The target is a gamma carbonic anhydrase family protein from the Terrabacteria group.

Target sequence: MKKPVIHPSAFVADNATVRGSVTLGANSSVFFGAVLRGDRAPITIGAGTNIQDNCVVHVDYDHPVTVGENVTVGHGAILHGCTVGDNTLIGMGAIVLNGAKVGSNCLIGAGALVPQNVEIPDGSLAFGSPAKIKGQLDEVAIAELRQAALDYQKEAMAYKAEQEQ

Starting minibinder sequence: MSLLEFIKAALKYAKKLKKEGITTDEQKKKLKKTAVRTYAQFFIKLMYYPDYSDLEEIFRLINEYEKVLDEIIN

In silico complex, binder last:
């Protein structure tokens, strides 16, 4: 199994599992109990992205996971063989399935299920099971998504410092 | 403002609009835009303040909010 490539500035909680072909960008974070397993295809996590507690990121043959920059992946979310664009917020407990393409600047509501091969255009608000697009986020909401990612980067830096003591 | 207080206020306002009986396409378009902002704030607040003790009630209220809006718009 390939070894992960983890930027030195990334935070990985000591009880998280990061295995296989996984790339973690600068200032990214993997929180407590999360599992990233890049055994069948690569997982790429962009700079500044946070993978919160107990998330599962897994892949399938021909279904890598690519997560952009400054993405928030909320507690207990499952990303399986999908693509997530920059500055998107994946709500806690959401499930994103093989071949789904969630654009940039999106908000996927807590507990949403994004089915296989579904495309969520940039700037979309979507929620429900199955997820339905409810409309386009305005600039204020998109800035709030960015602020959420920045806040988590600060929190991750504090945990990284504490863990490395 | 807590997430519970936020959604209670949004639901109260939606119920007020339903009682007033808004009917024009312009009114409905504005309400749809307001609803997207309300949903966005709800989900952002949920992520930003994860320690809400009344999550079952909070989700019940957002579901009721959506139902009330559907009754006005559709």
């Amino acid at each position: 199994m390939k070894k992960p490539v983890i930027h030195p500035s990334a935070f990985v909680a000591d009880n998280a599992t990061v295995r296989g072909s996984v790339t973690l960008g600068a200032n990214s974070s993997v929180f407590f109990g999360a599992v990233l397993r890049g055994d069948r295809a690569p997982i790429t996590i962009g700079a500044g992205t946070n993978i919160q507690d107990n998330c599962v990121v897994h892949v399938d043959y021909d279904h890598p996971v690519t997560v952009g920059e400054n993405v928030t992946v909320g507690h207990g979310a499952i990303l399986h063989g999908c693509t997530v664009g920059d500055n998107t917020l994946i709500g806690m407990g959401a499930i994103v399935l093989n071949g789904a393409k969630v654009g940039s600047n999106c908000l996927i509501g807590a507990g949403a299920l994004v089915p296989q091969n579904v495309e969520i255009p940039d700037g979309s608000l979507a929620f429900g099971s199955p997820a339905k697009i409810k409309g386009q986020l305005d600039e204020v909401a998109i800035a709030e998504l960015r602020q959420a990612a920045l806040d988590y980067q600060k929190e991750a830096m504090a945990y990284k410092a504490e863990q490395e003591q | 403002m807590s997430l519970l207080e936020f959604i209670k206020a949004a639901l109260k306002y939606a119920k007020k609009l339903k009682k007033e009986g808004i009917t024009t396409d312009e009114q409905k378009k504005k309400l749809k835009k307001t609803a997207v902002r309300t949903y966005a704030q709800f989900f952002i607040k949920l992520m930003y303040y994860p320690d809400y003790s009344d999550l079952e009630e909070i989700f019940r209220l957002i579901n009721e909010y959506e139902k009330v809006l559907d009754e006005i718009i559709n």

All structures and binding outcomes here are predictions drawn from computer models of the interface, and none has been measured.

The first round makes the mutation Leu61Val in helix 3 of the binder, and it is predicted to be harmless. Neither leucine nor valine keeps a consistent contact with the target. The side chain gets smaller but stays hydrophobic, which probably leaves the interface undisturbed. The starting design remains the baseline.

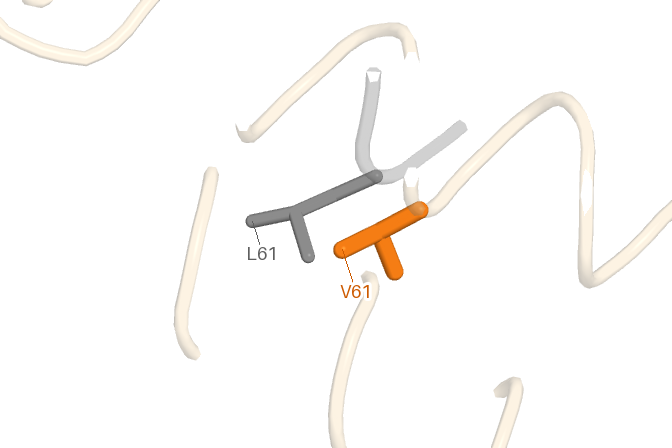
Leu61Val, with no target residue near enough to draw; close-ups show the old side chain in gray, the new one in orange and target residues in blue. Each close-up shows one of several predicted models, with close polar atoms joined by dashes; some don't hold up in repeat predictions, and the text doesn't count them.

Round 2 tries Arg37Asn in binder helix 2, with no predicted change in binding. Arginine forms a salt bridge with Asp138 in a target loop, whereas the shorter, neutral asparagine only grazes that residue. The binder's Met47 also loses contact with the target's Met92. This design seems able to spare both interactions, but the mutation brings no advantage and is not kept.

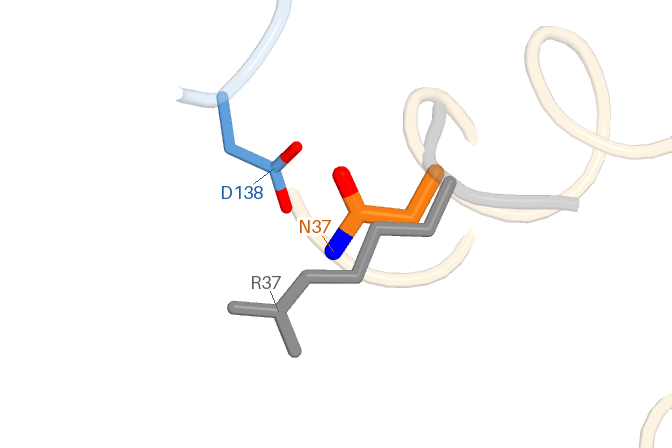
Arg37Asn beside the target's Asp138.

In round 3, Phe43Trp in helix 2 is expected to hurt. Phenylalanine lies against the target's loop residues Leu107, Gly109 and Ala110, and against Phe127 on a strand. Tryptophan reaches the same residues, so the contacts alone do not explain the loss. Its larger double ring may fit this nonpolar patch less comfortably, and Phe43 stays.

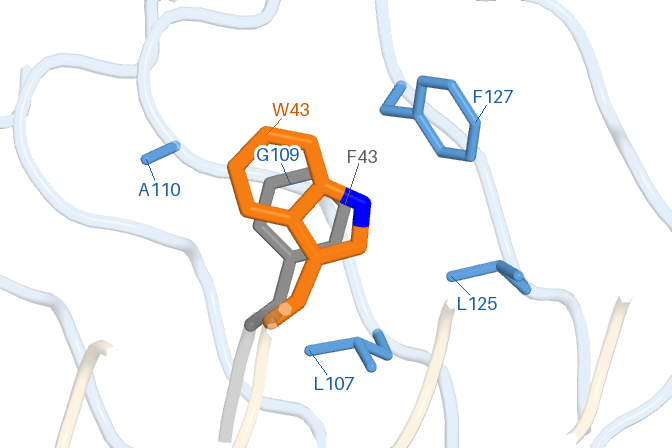
Phe43Trp with target residues Leu107, Gly109, Ala110, Leu125 and Phe127.

Round 4 introduces Lys32His in helix 2, a predicted gain. The lysine has no lasting contact with the target, but histidine makes a hydrogen bond to the backbone of Lys134, on a target strand. A compact ring that can donate or accept a hydrogen bond plausibly suits this spot better than a flexible positive chain near another lysine. The gain comes even though the binder's Met47 leaves the target's Met92 and the binder's Tyr48 no longer packs against the target's Asp151, keeping only its hydrogen bond there. The His32 design becomes the baseline.

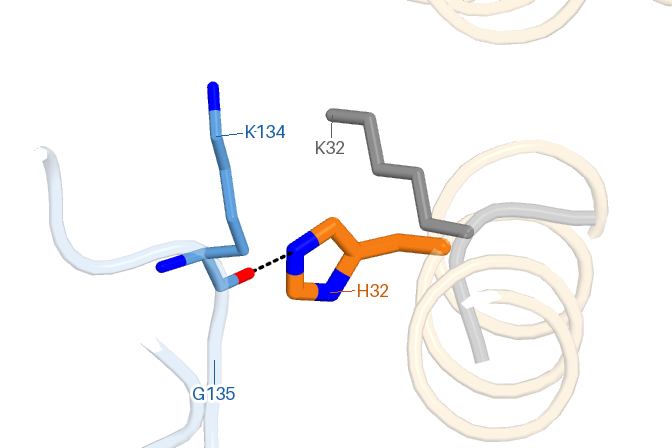
Lys32His next to the target's Lys134 and Gly135.

Tyr48Met, the helix 2 mutation of round 5, is predicted to be harmful. Tyrosine hydrogen-bonds to Asp151 on a target helix, while methionine has no hydroxyl to offer and rests against the target's Ala148 instead. Elsewhere, the binder's Met47 picks up the target's Gly74 and Met92, but binder Tyr39 loses target Leu125, and the salt bridge from binder Glu66 to target Lys134 disappears. The new nonpolar contacts apparently cannot make up for what is lost, and the baseline is unchanged.

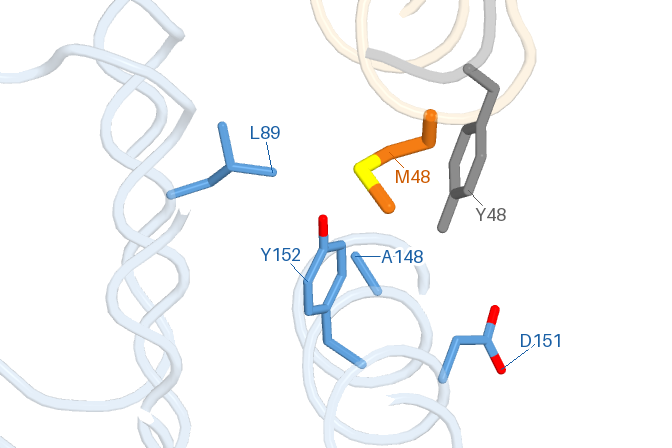
Tyr48Met among target residues Leu89, Ala148, Asp151 and Tyr152.

Round 6 brings Asn63Glu in helix 3 and a predicted loss. Neither side chain touches the target reliably, so the contacts give no explanation. The added negative charge could act indirectly, perhaps within a helix that is already acidic, but that is conjecture. Asn63 is retained.

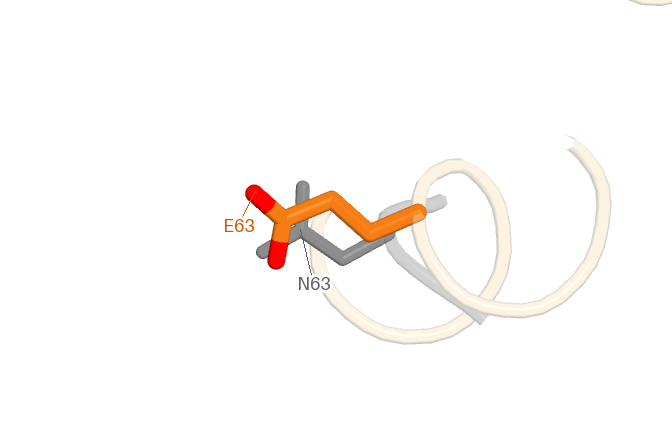
Asn63Glu, with the old binder overlaid on the new pose and no target residue close enough to show.

Round 7 returns to Phe43Trp, now alongside His32, and it is again expected to hurt. Tryptophan covers the target's Leu107, Gly109, Ala110 and Phe127, just as phenylalanine does. This time the binder's Met47 gains contact with the target's Gly74, Gly91 and Met92, while binder Glu66 loses its salt bridge to target Lys134. The bulkier ring may shift how the binder sits, tightening one area at the expense of another. The mutation is discarded.

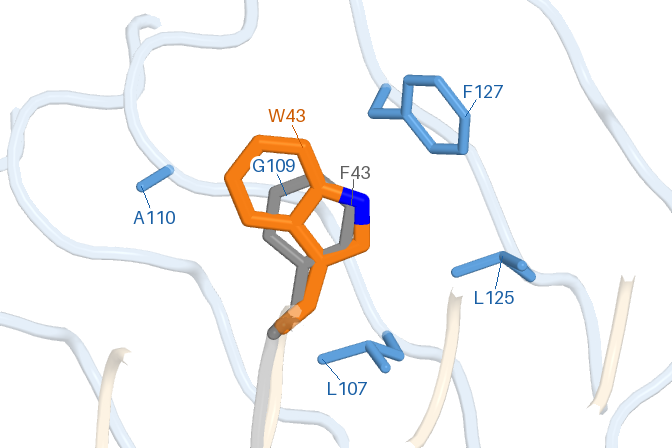
Phe43Trp in the His32 design, with the target's Leu107, Gly109, Ala110, Leu125 and Phe127.

For round 8 the mutation is Ala40Arg in helix 2, and the predicted loss is large. Alanine sits in light contact with the target's Leu107, Leu125, Leu137 and Ala141, all of them nonpolar. With arginine, the complex can no longer be modelled with confidence, so its contacts cannot be read. The likely cause is that a long, charged side chain finds neither room nor a suitable environment where a methyl group fits. Ala40 stays, and shows that a residue with only faint contacts can still be tightly constrained.

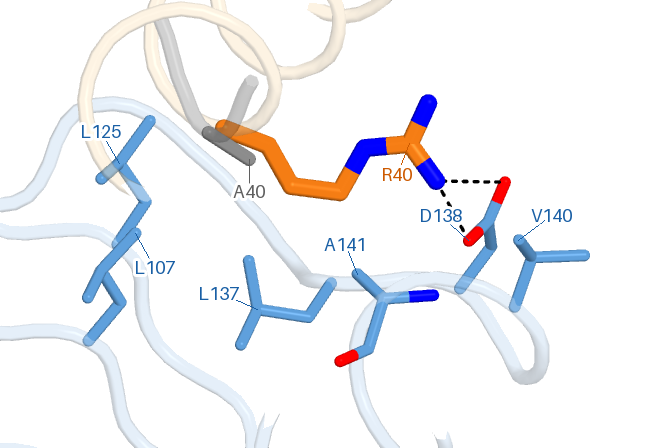
Ala40Arg amid target residues Leu107, Leu125, Leu137, Asp138, Val140 and Ala141.

Round 9 tests Arg37Lys, which is predicted to be harmless. Arginine's salt bridge with the target's Asp138 gives way to simple contact between the lysine and that aspartate. Lysine keeps a long side chain and a positive charge near the acidic loop residue, which may be enough without a well-formed ion pair. With no improvement, the baseline keeps Arg37.

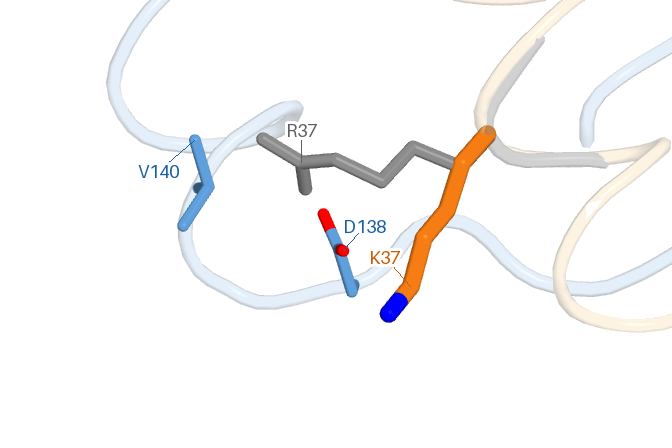
Arg37Lys near the target's Asp138 and Val140.

A predicted loss follows from Glu66Met, in helix 3, in round 10. In the baseline, the glutamate both leans against the target's Phe127 and forms a salt bridge with its Lys134. Methionine is of similar length but uncharged, so it cannot pair with the lysine, and it only brushes Phe127. The binder's Met47 regains the target's Met92, which does not appear to compensate. Glu66 remains.

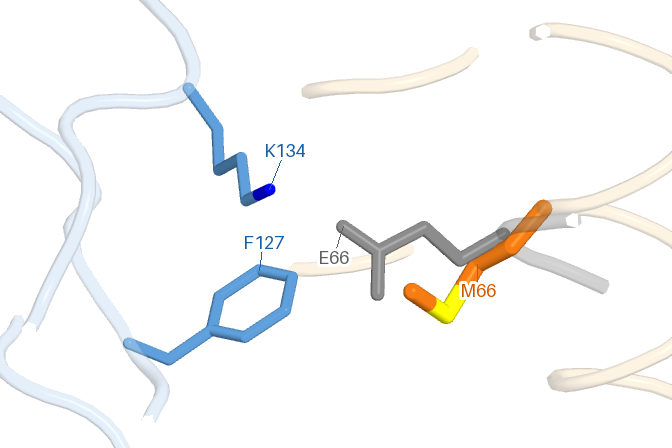
Glu66Met with the target's Phe127 and Lys134.

Round 11 makes His32Phe, and this is predicted to be harmful. Histidine's hydrogen bond to the backbone of the target's Lys134 is replaced by phenylalanine resting on the neighboring Gly135. The binder's Met47 also adds contacts with the target's Gly91 and Met92. Since both side chains are flat aromatic rings and only histidine can form that hydrogen bond, its polar nitrogens are probably what make it useful here. The baseline holds on to His32.

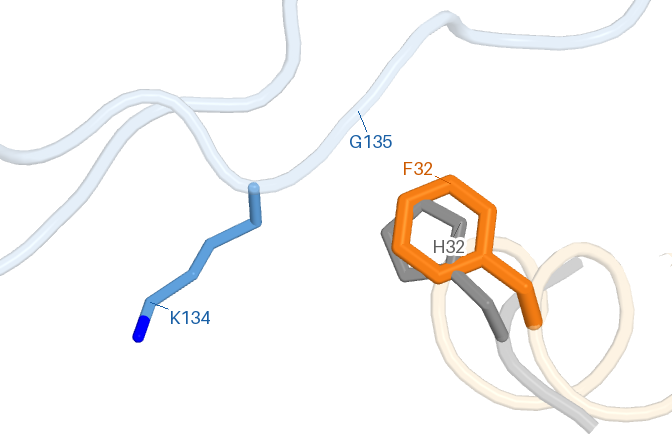
His32Phe beside target residues Lys134 and Gly135.

With Phe43Val, round 12 produces a large predicted loss. Phenylalanine spans the target's Leu107, Gly109, Ala110 and Phe127, whereas the short, branched valine reaches only Leu107. Glycine and alanine leave an open surface that a flat ring can lie against, and valine probably leaves that space unfilled. Taken with the tryptophan rounds, this suggests a site matched to the size of phenylalanine, where going much smaller costs more than going larger. Phe43 is kept.

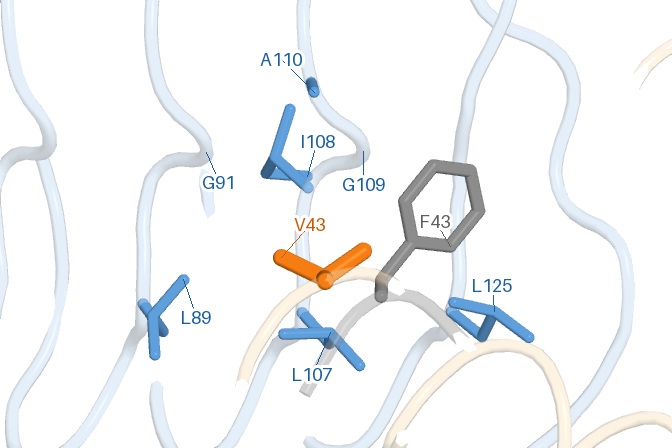
Phe43Val with target residues Leu89, Gly91, Leu107, Ile108, Gly109, Ala110 and Leu125.

Round 13 tries Tyr48His, which is expected to hurt. The tyrosine's hydrogen bond to the target's Asp151 is lost, and histidine settles on no other target residue. Although histidine can donate a hydrogen bond, it is shorter than tyrosine and probably cannot reach the carboxylate from this position. The mutation is dropped.

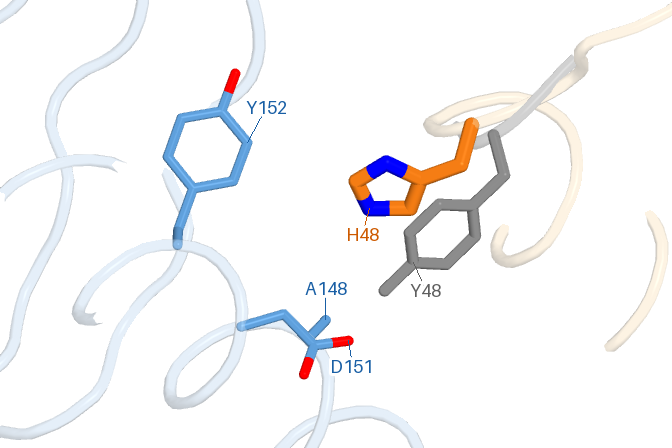
Tyr48His near the target's Ala148, Asp151 and Tyr152.

In round 14, Glu66Ile comes out as a predicted loss. Isoleucine preserves the glutamate's contact with the target's Phe127 but cannot make the salt bridge to Lys134, and the binder's Met47 again meets the target's Met92. Because the Phe127 contact survives, the missing charge pair is the likeliest explanation. The baseline stays as it is.

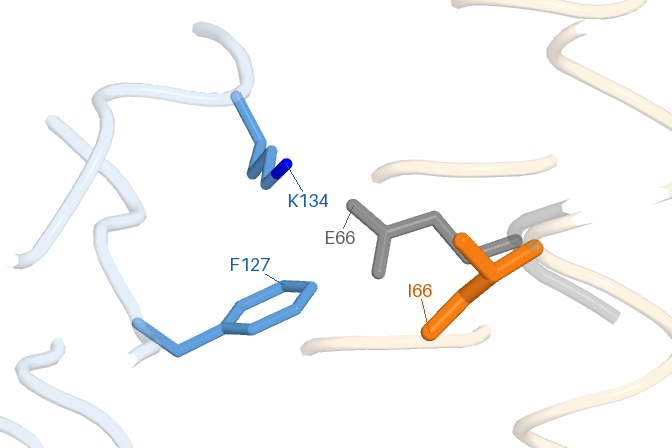
Glu66Ile alongside target residues Phe127 and Lys134.

The mutation in round 15, Tyr48Lys, is predicted to be harmful. Lysine could in principle pair with the target's Asp151, yet it forms no persistent target contact to replace the tyrosine's hydrogen bond. The binder's Met47 gains the target's Met92 here too. Methionine, histidine and lysine all lose the bond to Asp151, which suggests that this site favors a hydroxyl held at the right distance by a rigid ring. Tyr48 stays.

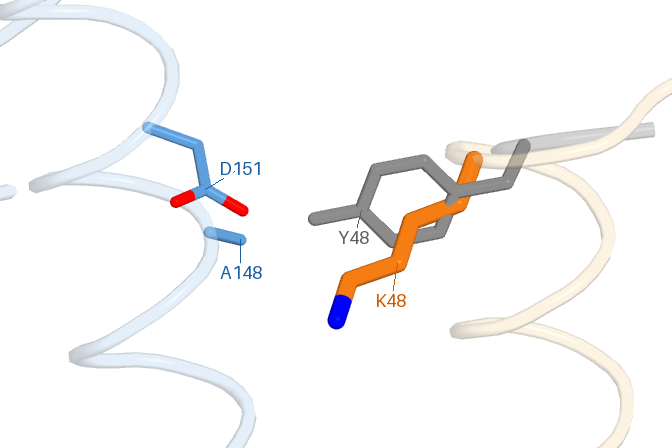
Tyr48Lys with the target's Ala148 and Asp151.

Round 16 shortens a side chain with Glu66Ala, and this is expected to hurt. Alanine makes only glancing contact with the target's Phe127 and Lys134, and the salt bridge is gone. The binder's Tyr39 now touches target Lys134, while the binder's Gln41 loses its hydrogen bond to Glu144 on a target helix. Three uncharged replacements of different shapes have each fared worse than glutamate, pointing to its negative charge as the important feature. Glu66 is retained.

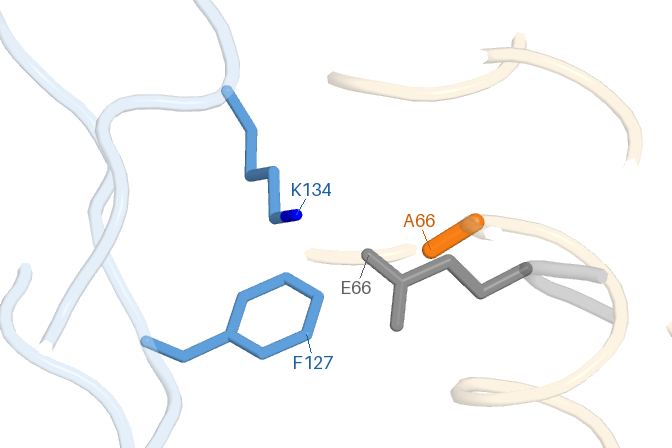
Glu66Ala next to the target's Phe127 and Lys134.

Round 17 repeats Arg37Asn, this time in the His32 design, and the result is a predicted loss. Asparagine hydrogen-bonds to the target's Asp138 in place of arginine's salt bridge. Since lysine is tolerated on this same baseline, a positive charge may serve better than a neutral hydrogen bond. That preference seems to depend on context, because the same mutation makes no predicted difference in the starting design, and the contacts do not show why. Arg37 remains.

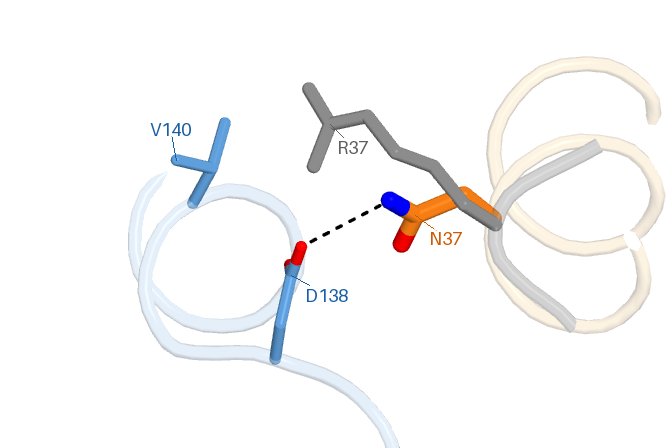
Arg37Asn in the His32 design, with the target's Asp138 and Val140.

Round 18 makes Tyr39Met in helix 2, which is predicted to be helpful. Tyrosine lies against the target's strand residues Leu125 and Phe127, and methionine keeps only Phe127. New contacts appear elsewhere, however: binder Ile44 meets target Ala141, binder Phe59 meets target Ala110, and binder Glu66 now packs against target Lys134 as well as pairing with its charge. A slimmer, more flexible side chain may let helices 2 and 3 settle more closely onto the target. The mutation is carried into the baseline.

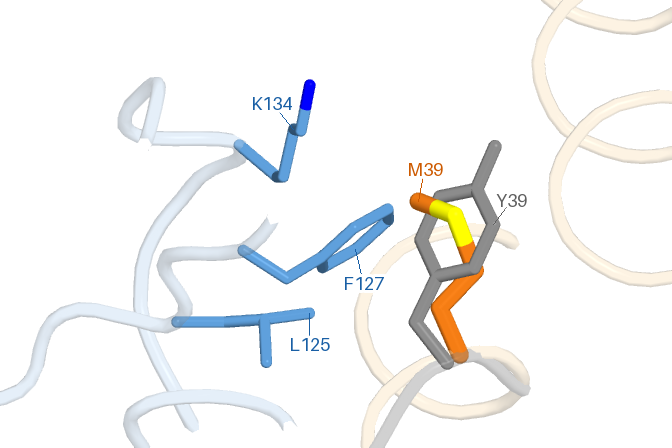
Tyr39Met with target residues Leu125, Phe127 and Lys134.

The best design overall carries Lys32His and Tyr39Met. It is a predicted gain over the start, and its interface is modelled with confidence.

Final sequence: MSLLEFIKAALKYAKKLKKEGITTDEQKKKLHKTAVRTMAQFFIKLMYYPDYSDLEEIFRLINEYEKVLDEIIN

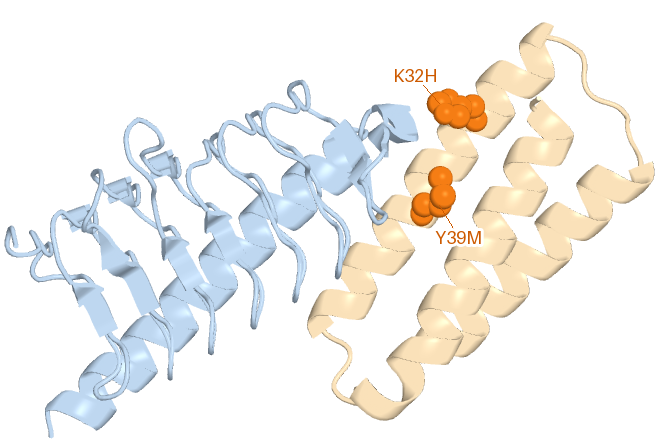
The final complex, with the target in pale blue, the binder in pale orange and the side chains that differ from the start as orange spheres.

Against this target, the predictions favor a closely fitted hydrophobic center on binder helix 2. Position 43 does best as phenylalanine, covering the target's Leu107, Gly109, Ala110 and Phe127. Position 40 probably needs to stay small and nonpolar, though only arginine is tested against alanine, and position 39 prefers methionine to tyrosine beside the target's Phe127. The binder's Val36, Ile44, Met47, Tyr52 and Phe59 add further packing, but are never varied.

Around that center, the predictions favor specific polar partners: histidine at binder position 32 for the backbone of target Lys134, glutamate at 66 for the same lysine's side chain, tyrosine at 48 for target Asp151, and arginine or lysine at 37 for target Asp138. The binder's Gln41, also not varied, hydrogen-bonds to target Glu144.

The predictions argue most strongly against arginine at binder position 40 and valine at 43. They also disfavor tryptophan at 43, nonpolar replacements at 32, 48 or 66, histidine or lysine at 48, asparagine at 37 once His32 is present, and glutamate at 63, even though that position makes no regular contact with the target. Extra packing by the binder's Met47 on the target's Met92 is a poor guide, since it appears in several designs that are predicted to bind less well.